The target was repressor protein CI, a bacteriophage regulator of transcription. Its site was largely helical, with a mostly polar face toward the N-terminus and a leucine-rich stretch toward the C-terminus.

Target sequence: MSDNSELNKKIFAKNLNYYMTTNNKTQSDLVTDLNLTASTVSDWANGKKYPRVDKMQLLADYFGILKSDLTEEHETSKMTDDIELQEYLEELKNRSELRMLFSLTKGATKEDVEKAVRIIEALKKDE

The starting design was a 65-residue minibinder with two helices: SNYYEGMTEEDAFELMIRQFENALKDVIEMEMSDEEAEETLKNTLKIAVEQFLDWREYKRREAEQ

The predicted pose of the binder on its target:
């Protein structure tokens, strides 16, 4: 019955992150706008939990989409192995925006995360 | 299929960057601990890169039609 429960959480998390980004909404925005807890939204976005039907409808209404847009897999969700991922990121490293992302795909440490935060903040202030 | 319809490579790349930038905003605004921040940024980056590669596969299949 629920043998694919981990897959469903991953599919939902990917869709949630997509619709948050395309609607210019952060997890913090969902917490505020929908009167949800930070832990609930974080668990959904990280694929740790799957919302109940009432919360699924709440999210669908918020984004102006169907519940199936959140629950169904869009295109093939292929898990790229580490080699393929690294080869692709090498192709994109000529883009200046990739340096921070590139370092995180190699196994981020706490220091890498802190450095990435500072770099992004500095770039946003210059723009 | 409608996820990626009409999306250029520049659009897909911008979405990947924006996902990560939004995760950084959340780390700050939700006052995440170092451990929560690391988990959030790593998971968000993984998802963002996976979705970019999914877009590439969609475009490859579209070109074969």
């Amino acid at each position: 019955m629920s043998d694919n429960s981990e897959l469903n959480k991953k599919i939902f998390a990917k869709n949630l992150n997509y619709y948050m980004t395309t609607n210019n909404k952060t997890q913090s925005d969902l917490v505020t706008d929908l009167n949800l807890t930070a832990s609930t939204v974080s668990d959904w976005a990280n694929g740790k939990k799957y919302p109940r039907v009432d919360k699924m409808q709440l999210l669908a209404d918020y984004f102006g989409i169907l519940k199936s847009d959140l629950t169904e897999e869009h295109e093939t969700s292929k898990m790229t192995d580490d080699i393929e991922l690294q080869e692709y990121l090498e192709e994109l490293k000529n883009r200046s925006e990739l340096r921070m992302l590139f370092s995180l795909t190699k196994g981020a440490t706490k220091e890498d995360v802190e450095k990435a935060v500072r770099i992004i903040e500095a770039l946003k202030k210059d723009e | 299929s409608n996820y990626y319809e009409g999306m250029t490579e520049e659009d897909a790349f911008e979405l990947m960057i924006r996902q990560f930038e939004n995760a950084l905003k959340d780390v700050i605004e939700m006052e995440m601990s170092d451990e929560e921040a690391e988990e959030t940024l790593k998971n968000t980056l993984k998802i963002a890169v996976e979705q970019f590669l999914d877009w590439r596969e969609y475009k490859r299949r579209e070109a074969e039609q």

All structures were modelled, and each verdict on whether binding rose, fell or held came from computation, not experiment. Every mutant was made from the baseline, the best design up to that point, and compared with it. All substitutions were in the binder.

The first mutant combined p.Gln19Val in helix 1 with p.Val49Tyr in helix 2, whose original side chains lay against target Thr21 and Leu85, respectively. It underperformed badly in silico. No reliable complex emerged, so the new contacts were unknown. Tyrosine may have been too bulky beside Leu85, though the loss of the polar glutamine could also have mattered.

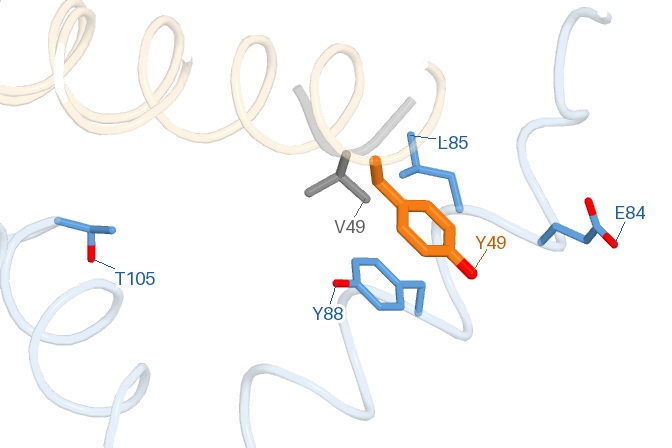
The p.Val49Tyr substitution near target Glu84, Leu85 and Tyr88, with the old side chain gray, the new one orange and target residues blue. The close-ups each come from a single predicted structure, whose polar contacts are dashed; the discussion ignores those that don't recur across predictions.

Next came p.Glu29Gln and p.Glu50Lys. Binder Glu29, in helix 1, had hydrogen-bonded to target Ser28, while Glu50, in helix 2, had grazed target Lys14. The result was a predicted loss, with no dependable placement of the binder. Repulsion between the new lysine and Lys14 was one possible cause, and a weaker bond to Ser28 another.

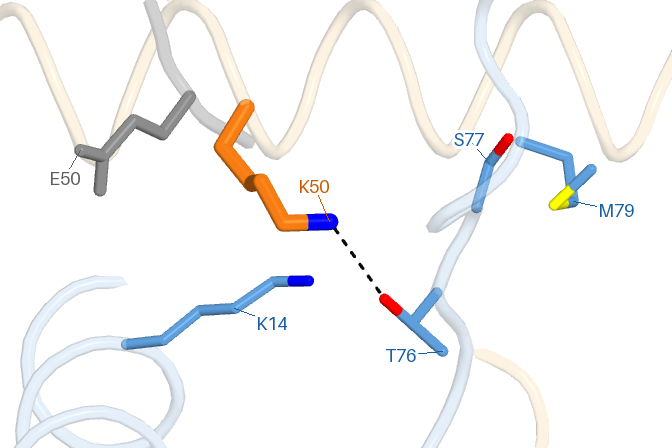
The p.Glu50Lys substitution with target Lys14, Thr76, Ser77 and Met79.

On its own, p.Thr40Asn replaced a helix 2 threonine that only just reached target Gln27 and Asn46. This mutant outperformed the starting design in silico and became the baseline. The asparagine hydrogen-bonded to Gln27, probably because its amide, which can both donate and accept, reached farther than the threonine hydroxyl. Along the same helix, binder Leu53 gained contact with target Leu85, while binder Asp54 lost a bond to the target backbone.

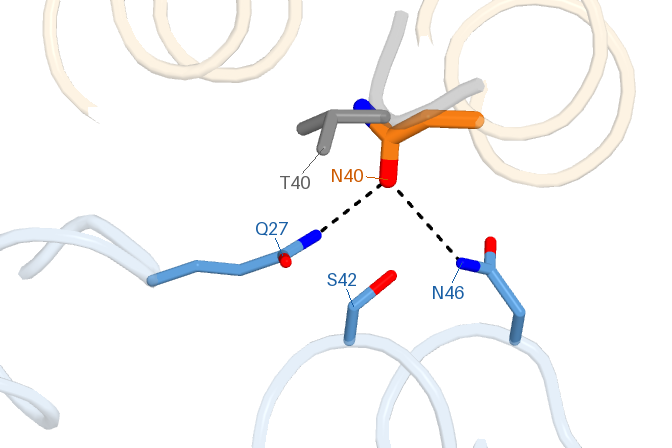
The p.Thr40Asn substitution with target Gln27, Ser42 and Asn46.

Two aromatic substitutions followed, p.Tyr3Phe and p.Asn40Tyr. In the binder's N-terminal loop, Tyr3 had hydrogen-bonded to target Asn15 and nestled against Tyr18, Tyr19 and His74; binder Asn40 had bonded to target Gln27. A large predicted loss resulted, and the complex could not be modelled with confidence. Removing a hydroxyl at one site and forcing a ring into the other could each have disrupted a hydrogen bond.

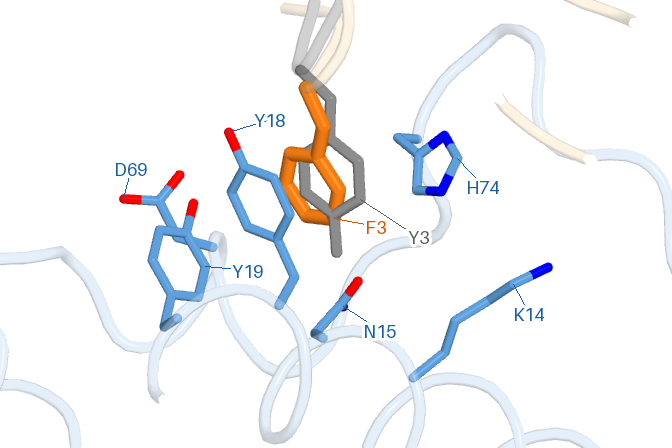
The p.Tyr3Phe substitution with target Asn15, Tyr18, Tyr19 and His74.

Another mutant joined p.Met30Leu, at the end of helix 1, to p.Gln51His in helix 2. The methionine had rested on target Gln27, Ser28 and Ala38, and the glutamine had lain along target Lys14, bonding to its backbone. The pair brought a predicted gain, and both were carried forward. Leucine kept the methionine's partners, while histidine preserved the backbone bond and added contact with target Tyr18. A polar ring plausibly suited this spot beside an aromatic residue, although neither substitution was tested alone.

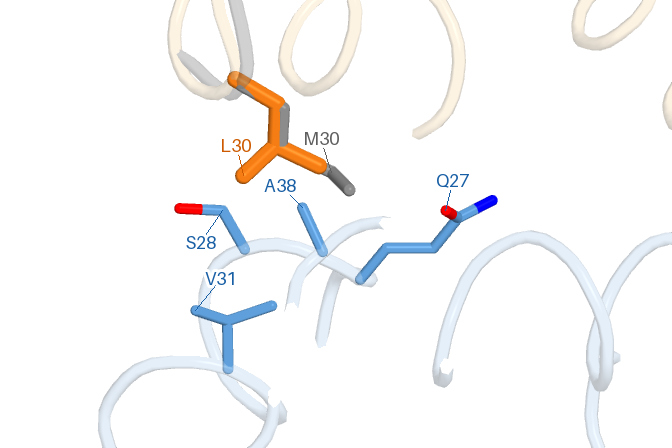
The p.Met30Leu substitution with target Gln27, Ser28, Val31 and Ala38.

In the loop between the binder's helices, p.Glu31Ala shortened a residue that had no steady partner on the target. Predicted binding was essentially unchanged, and the baseline stayed. Alanine made no lasting contact either, suggesting that this side chain contributed little.

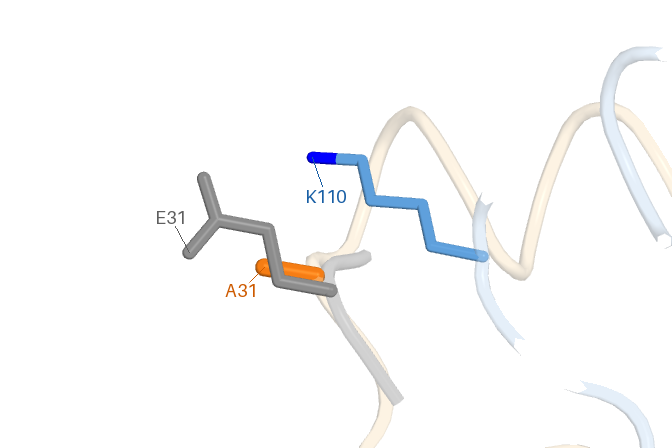
The p.Glu31Ala substitution with target Lys110.

Within helix 2, p.Glu39Asp and p.Phe52Gly altered a salt bridge to target Lys48 and a ring lying against target Tyr88. The mutant performed on a par with the baseline in silico and was not kept. Aspartate maintained the salt bridge despite its shorter reach, whereas glycine hardly met Tyr88. The ring was apparently dispensable, at least in this pairing.

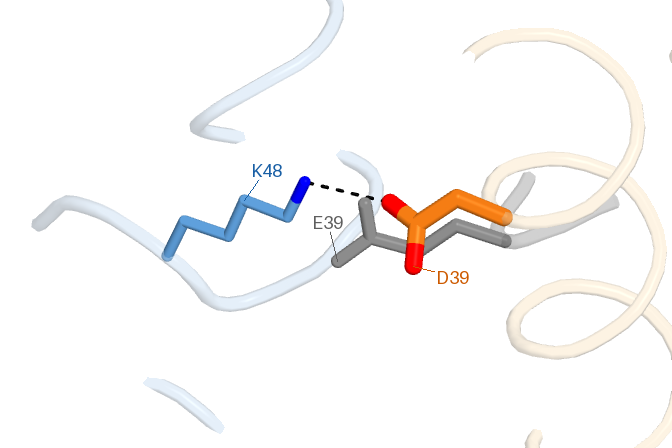
The p.Glu39Asp substitution with target Lys48.

The substitution p.Lys42Arg exchanged one basic residue for another where helix 2 leaned on target Thr105. It gave neither a predicted gain nor a loss, leaving the baseline in place. Arginine only brushed Thr105, so close contact there seemed to matter little.

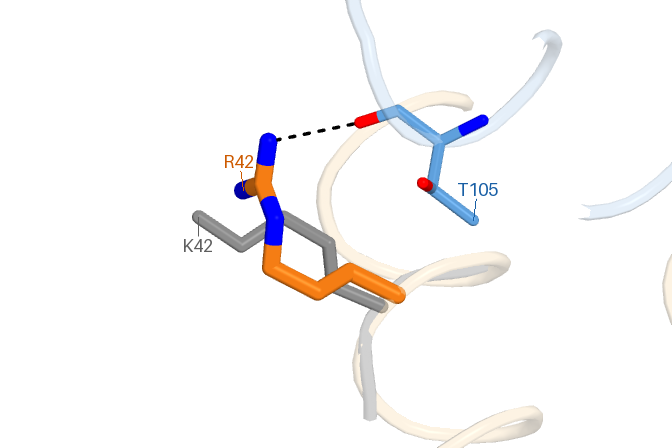
The p.Lys42Arg substitution with target Thr105.

With p.Leu15Met and p.Glu50Gln, the residues replaced were a helix 1 leucine touching target Tyr18 and Thr21 and a glutamate touching target Thr80. The computed outcome was a draw, and neither was adopted. Methionine kept only Tyr18, and glutamine skimmed target Lys14, Met79, Thr80 and Leu85. A negative charge at binder position 50 thus appeared optional, although the earlier lysine might still have been harmful.

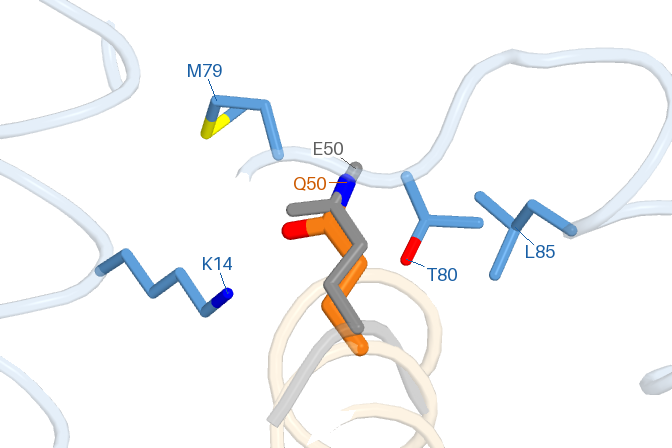
The p.Glu50Gln substitution with target Lys14, Met79, Thr80 and Leu85.

Then p.Leu30Phe was paired with p.Asp34Ala. The leucine had sat against target Gln27, Ser28 and Ala38, while the aspartate, early in helix 2, had faint contact with target Ala108. This mutant underperformed in silico. Phenylalanine additionally reached target Val31 and alanine remained marginal, but binder Phe13 and Ile17 lost target Leu98, and binder Ile28 lost target Glu114. The larger ring may have displaced helix 1, or removing the aspartate may have unsettled the start of helix 2.

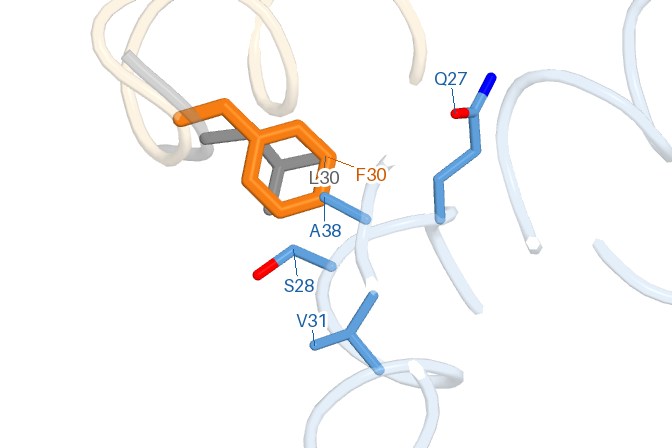
The p.Leu30Phe substitution with target Gln27, Ser28, Val31 and Ala38.

The conservative pair p.Val27Leu and p.Glu38Asp changed a helix 1 valine against target Val113 and a helix 2 glutamate at the fringe of target Thr105, Lys106 and Gly107. Predicted binding held level, and the baseline was retained. Leucine still met Val113, and aspartate kept just a trace of contact with Gly107. Both sites seemed to tolerate a small change in length.

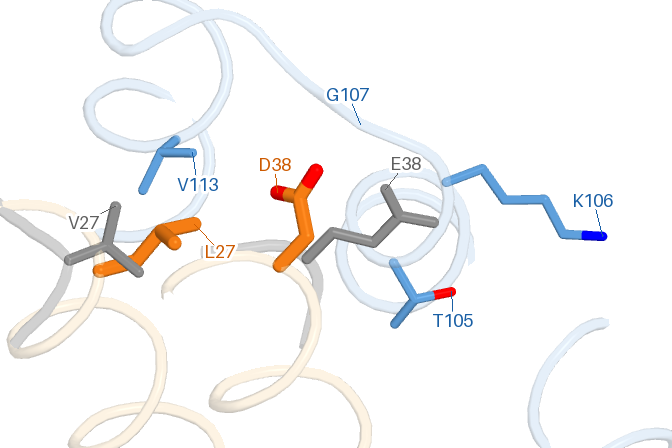
The p.Val27Leu and p.Glu38Asp substitutions with target Thr105, Lys106, Gly107 and Val113.

Near the binder's two ends, p.Asn2Gln replaced a loop residue that grazed target His74, Glu75 and Thr76, and p.Arg61Met replaced a helix 2 residue lying against Thr76. The mutant outperformed the baseline by a wide margin in silico and took its place. Glutamine lightly touched target Tyr18 and His74, and methionine had no steady partner, so the local contacts did not explain the gain. Elsewhere, binder Met16 met target Tyr88 and binder Phe20 met target Phe102, while some contacts with target Leu89 and Leu98 disappeared. A better seating of the helices was possible, but could not be assigned to either substitution.

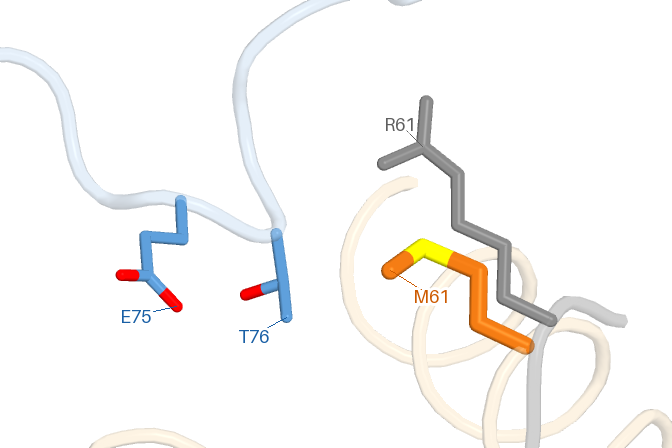
The p.Arg61Met substitution with target Glu75 and Thr76.

A mutant carrying p.Glu29Phe and p.Leu53Phe altered the glutamate bonded to target Ser28 and a helix 2 leucine set among target Thr80, Glu84, Leu85 and Tyr88. The predicted loss was large. Binder Phe29 could not form the hydrogen bond, while Phe53 reached only the leucine's existing partners, perhaps crowding them. Both mutants that replaced binder Glu29 had lost ground, though each carried a second substitution.

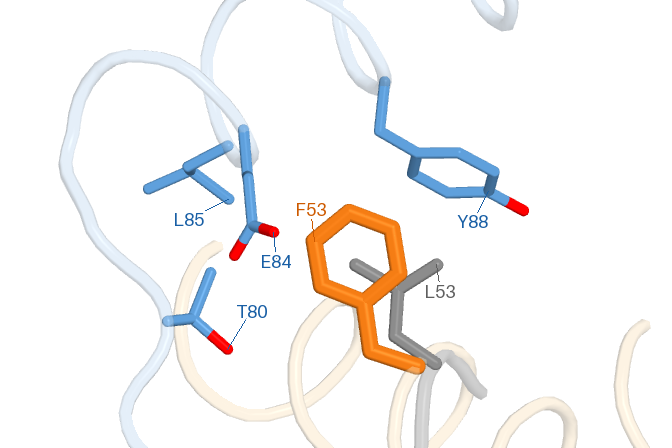
The p.Leu53Phe substitution with target Thr80, Glu84, Leu85 and Tyr88.

In p.Gln2Thr with p.Tyr58Ala, the outgoing glutamine had lightly touched target Tyr18 and His74, and the tyrosine, late in helix 2, had covered target Thr76. In silico, the pair underperformed heavily. Threonine found no steady partner, alanine scarcely reached target Glu75, and binder Met16 parted from target Tyr88. Shortening both side chains may have loosened the hold on the target loop around His74 and Thr76.

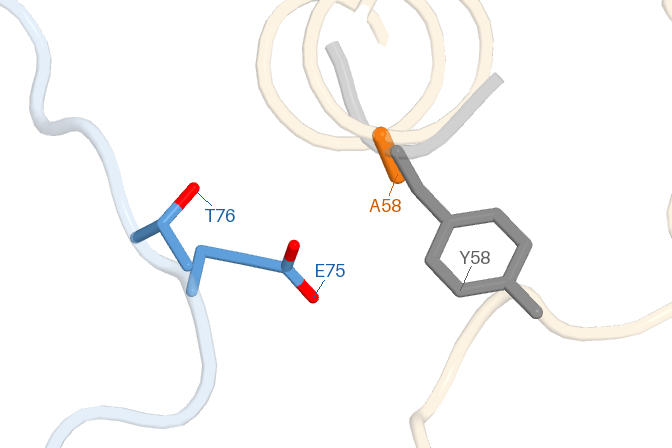
The p.Tyr58Ala substitution with target Glu75 and Thr76.

The neighboring substitutions p.Asn40Leu and p.Leu41Val removed an amide now bonded to both target Gln27 and Asn46, and a leucine resting on target Leu104. They produced a steep predicted loss. Binder Leu40 made only glancing contact with the two amides, whereas Val41 kept Leu104 and added target Thr105. The missing hydrogen bonds were the likelier cause, although valine is also less favorable in a helix.

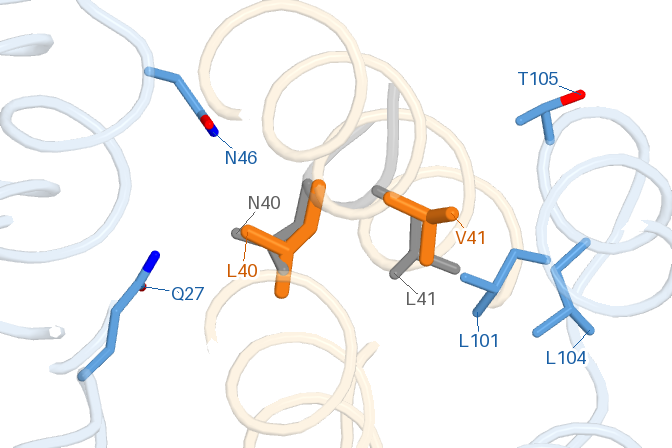
The p.Asn40Leu and p.Leu41Val substitutions with target Gln27, Asn46, Leu104 and Thr105.

Along helix 1, p.Phe13Leu and p.Leu24Met changed a ring lying against target Arg95 and a leucine lodged among target Leu101, Val113, Ala116 and Val117. This design underperformed sharply in silico. The new leucine hardly reached Arg95, while methionine traded Val117 for target Leu104 and Ile120, and binder Phe20 lost target Leu98. Either the flat ring had suited the arginine better, or the longer, more flexible methionine fitted the hydrophobic patch less well.

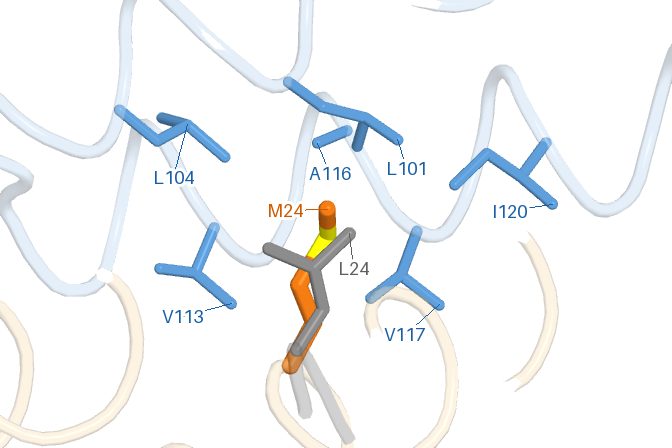
The p.Leu24Met substitution with target Leu101, Leu104, Val113, Ala116, Val117 and Ile120.

Binder Phe13, still against target Arg95, was changed again in p.Phe13Lys, this time with p.Glu39Leu at the salt bridge to target Lys48. A large predicted loss followed. Lysine made no steady contact, perhaps being repelled by Arg95, and leucine could not pair with the charge of Lys48. Binder Met16 also lost target Tyr88 and Leu92. The earlier tolerance of aspartate at position 39 hinted that charge mattered more than length there, but the lost ring offered a competing explanation.

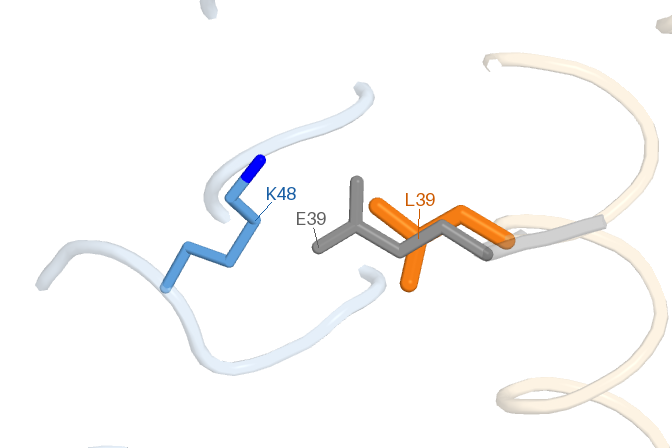
The p.Glu39Leu substitution with target Lys48.

A lone substitution, p.Asn40Lys, replaced the asparagine bonded to target Gln27 and Asn46. It underperformed severely in silico and yielded no trustworthy model of the complex. Lysine is longer, charged and unable to accept a hydrogen bond through its side chain. Together with the threonine, tyrosine and leucine variants, this suggested a site suited to a compact, neutral amide.

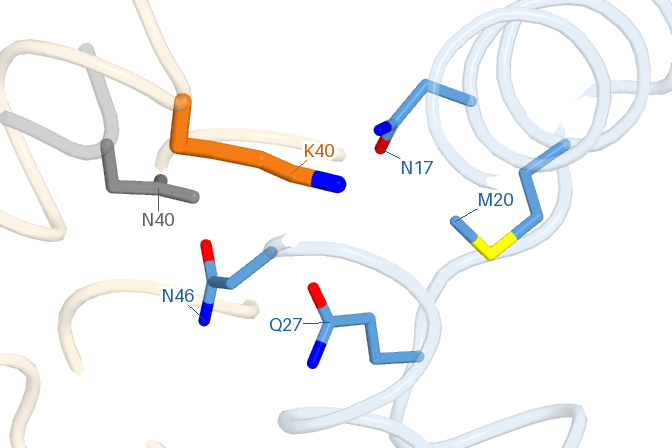
The p.Asn40Lys substitution with target Asn17, Met20, Gln27 and Asn46.

The combination of p.Phe20Leu and p.Leu41Asn altered a helix 1 ring seated on target Leu98, Leu101 and Phe102, and the leucine against target Leu104. It registered a predicted loss. Binder Leu20 no longer reached Leu98, Asn41 touched target Thr105 instead of Leu104, and binder Leu24 slipped off target Ala116 and Val117. Both substitutions reduced the nonpolar surface offered to this hydrophobic patch, which probably accounted for the decline.

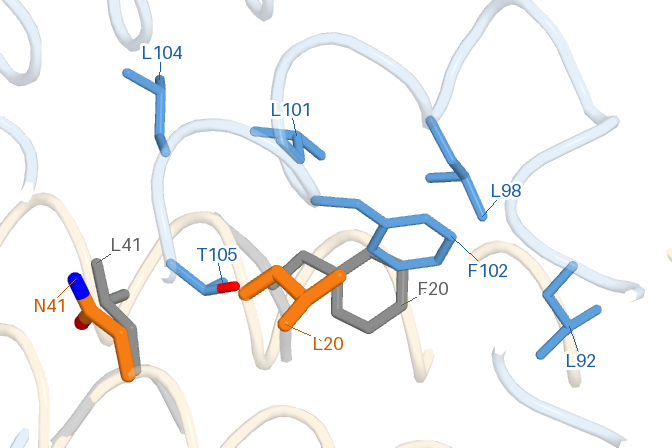
The p.Phe20Leu and p.Leu41Asn substitutions with target Leu98, Leu101, Phe102, Leu104 and Thr105.

The best design overall therefore carried p.Asn2Gln, p.Met30Leu, p.Thr40Asn, p.Gln51His and p.Arg61Met. It far outperformed the starting design in silico, with a confidently predicted interface.

Final sequence: SQYYEGMTEEDAFELMIRQFENALKDVIELEMSDEEAEENLKNTLKIAVEHFLDWREYKRMEAEQ

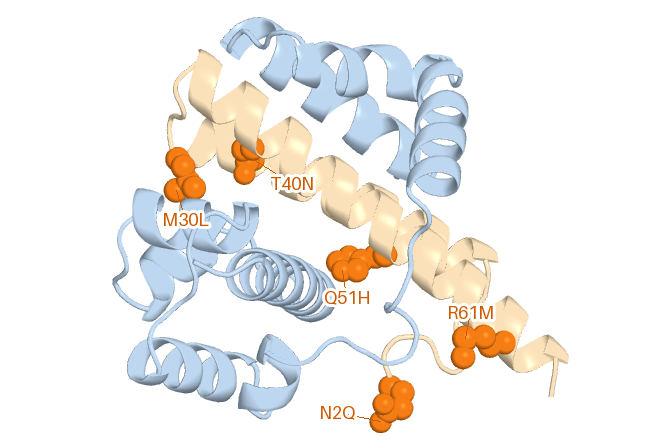
The whole final complex, with the target pale blue, the binder pale orange and side chains that differ from the start as orange spheres.

On the target's polar face, the predictions most clearly favored asparagine at binder position 40, bonded to target Gln27 and Asn46. They also favored an acid at position 39 for target Lys48, glutamate at 29 for target Ser28, and tyrosine at 3 for target Asn15, although the evidence came from paired substitutions. Binder Asp26, bonded to target Thr26, and Asp54, paired with target Lys14, persisted but were never varied. Leucine at 30 with histidine at 51, and glutamine at 2 with methionine at 61, were supported only as pairs.

On the hydrophobic side, the predictions favored keeping binder Phe20, Leu24 and Leu41 against the target surface running from Leu98 to Val117, and the moderately sized Val49 and Leu53 beside target Leu85 and Tyr88. Aromatic rings were preferred at binder position 13, against target Arg95, and at 58, against target Thr76, again on paired evidence. Binder positions 15, 27, 31, 38, 42 and 52 tolerated the replacements tried. The changes to avoid, by these predictions, were long, charged or hydrophobic side chains at position 40 and, less certainly, new rings at 29, 30, 49 or 53, lysine facing the target's basic residues, and smaller or polar residues against its hydrophobic patch.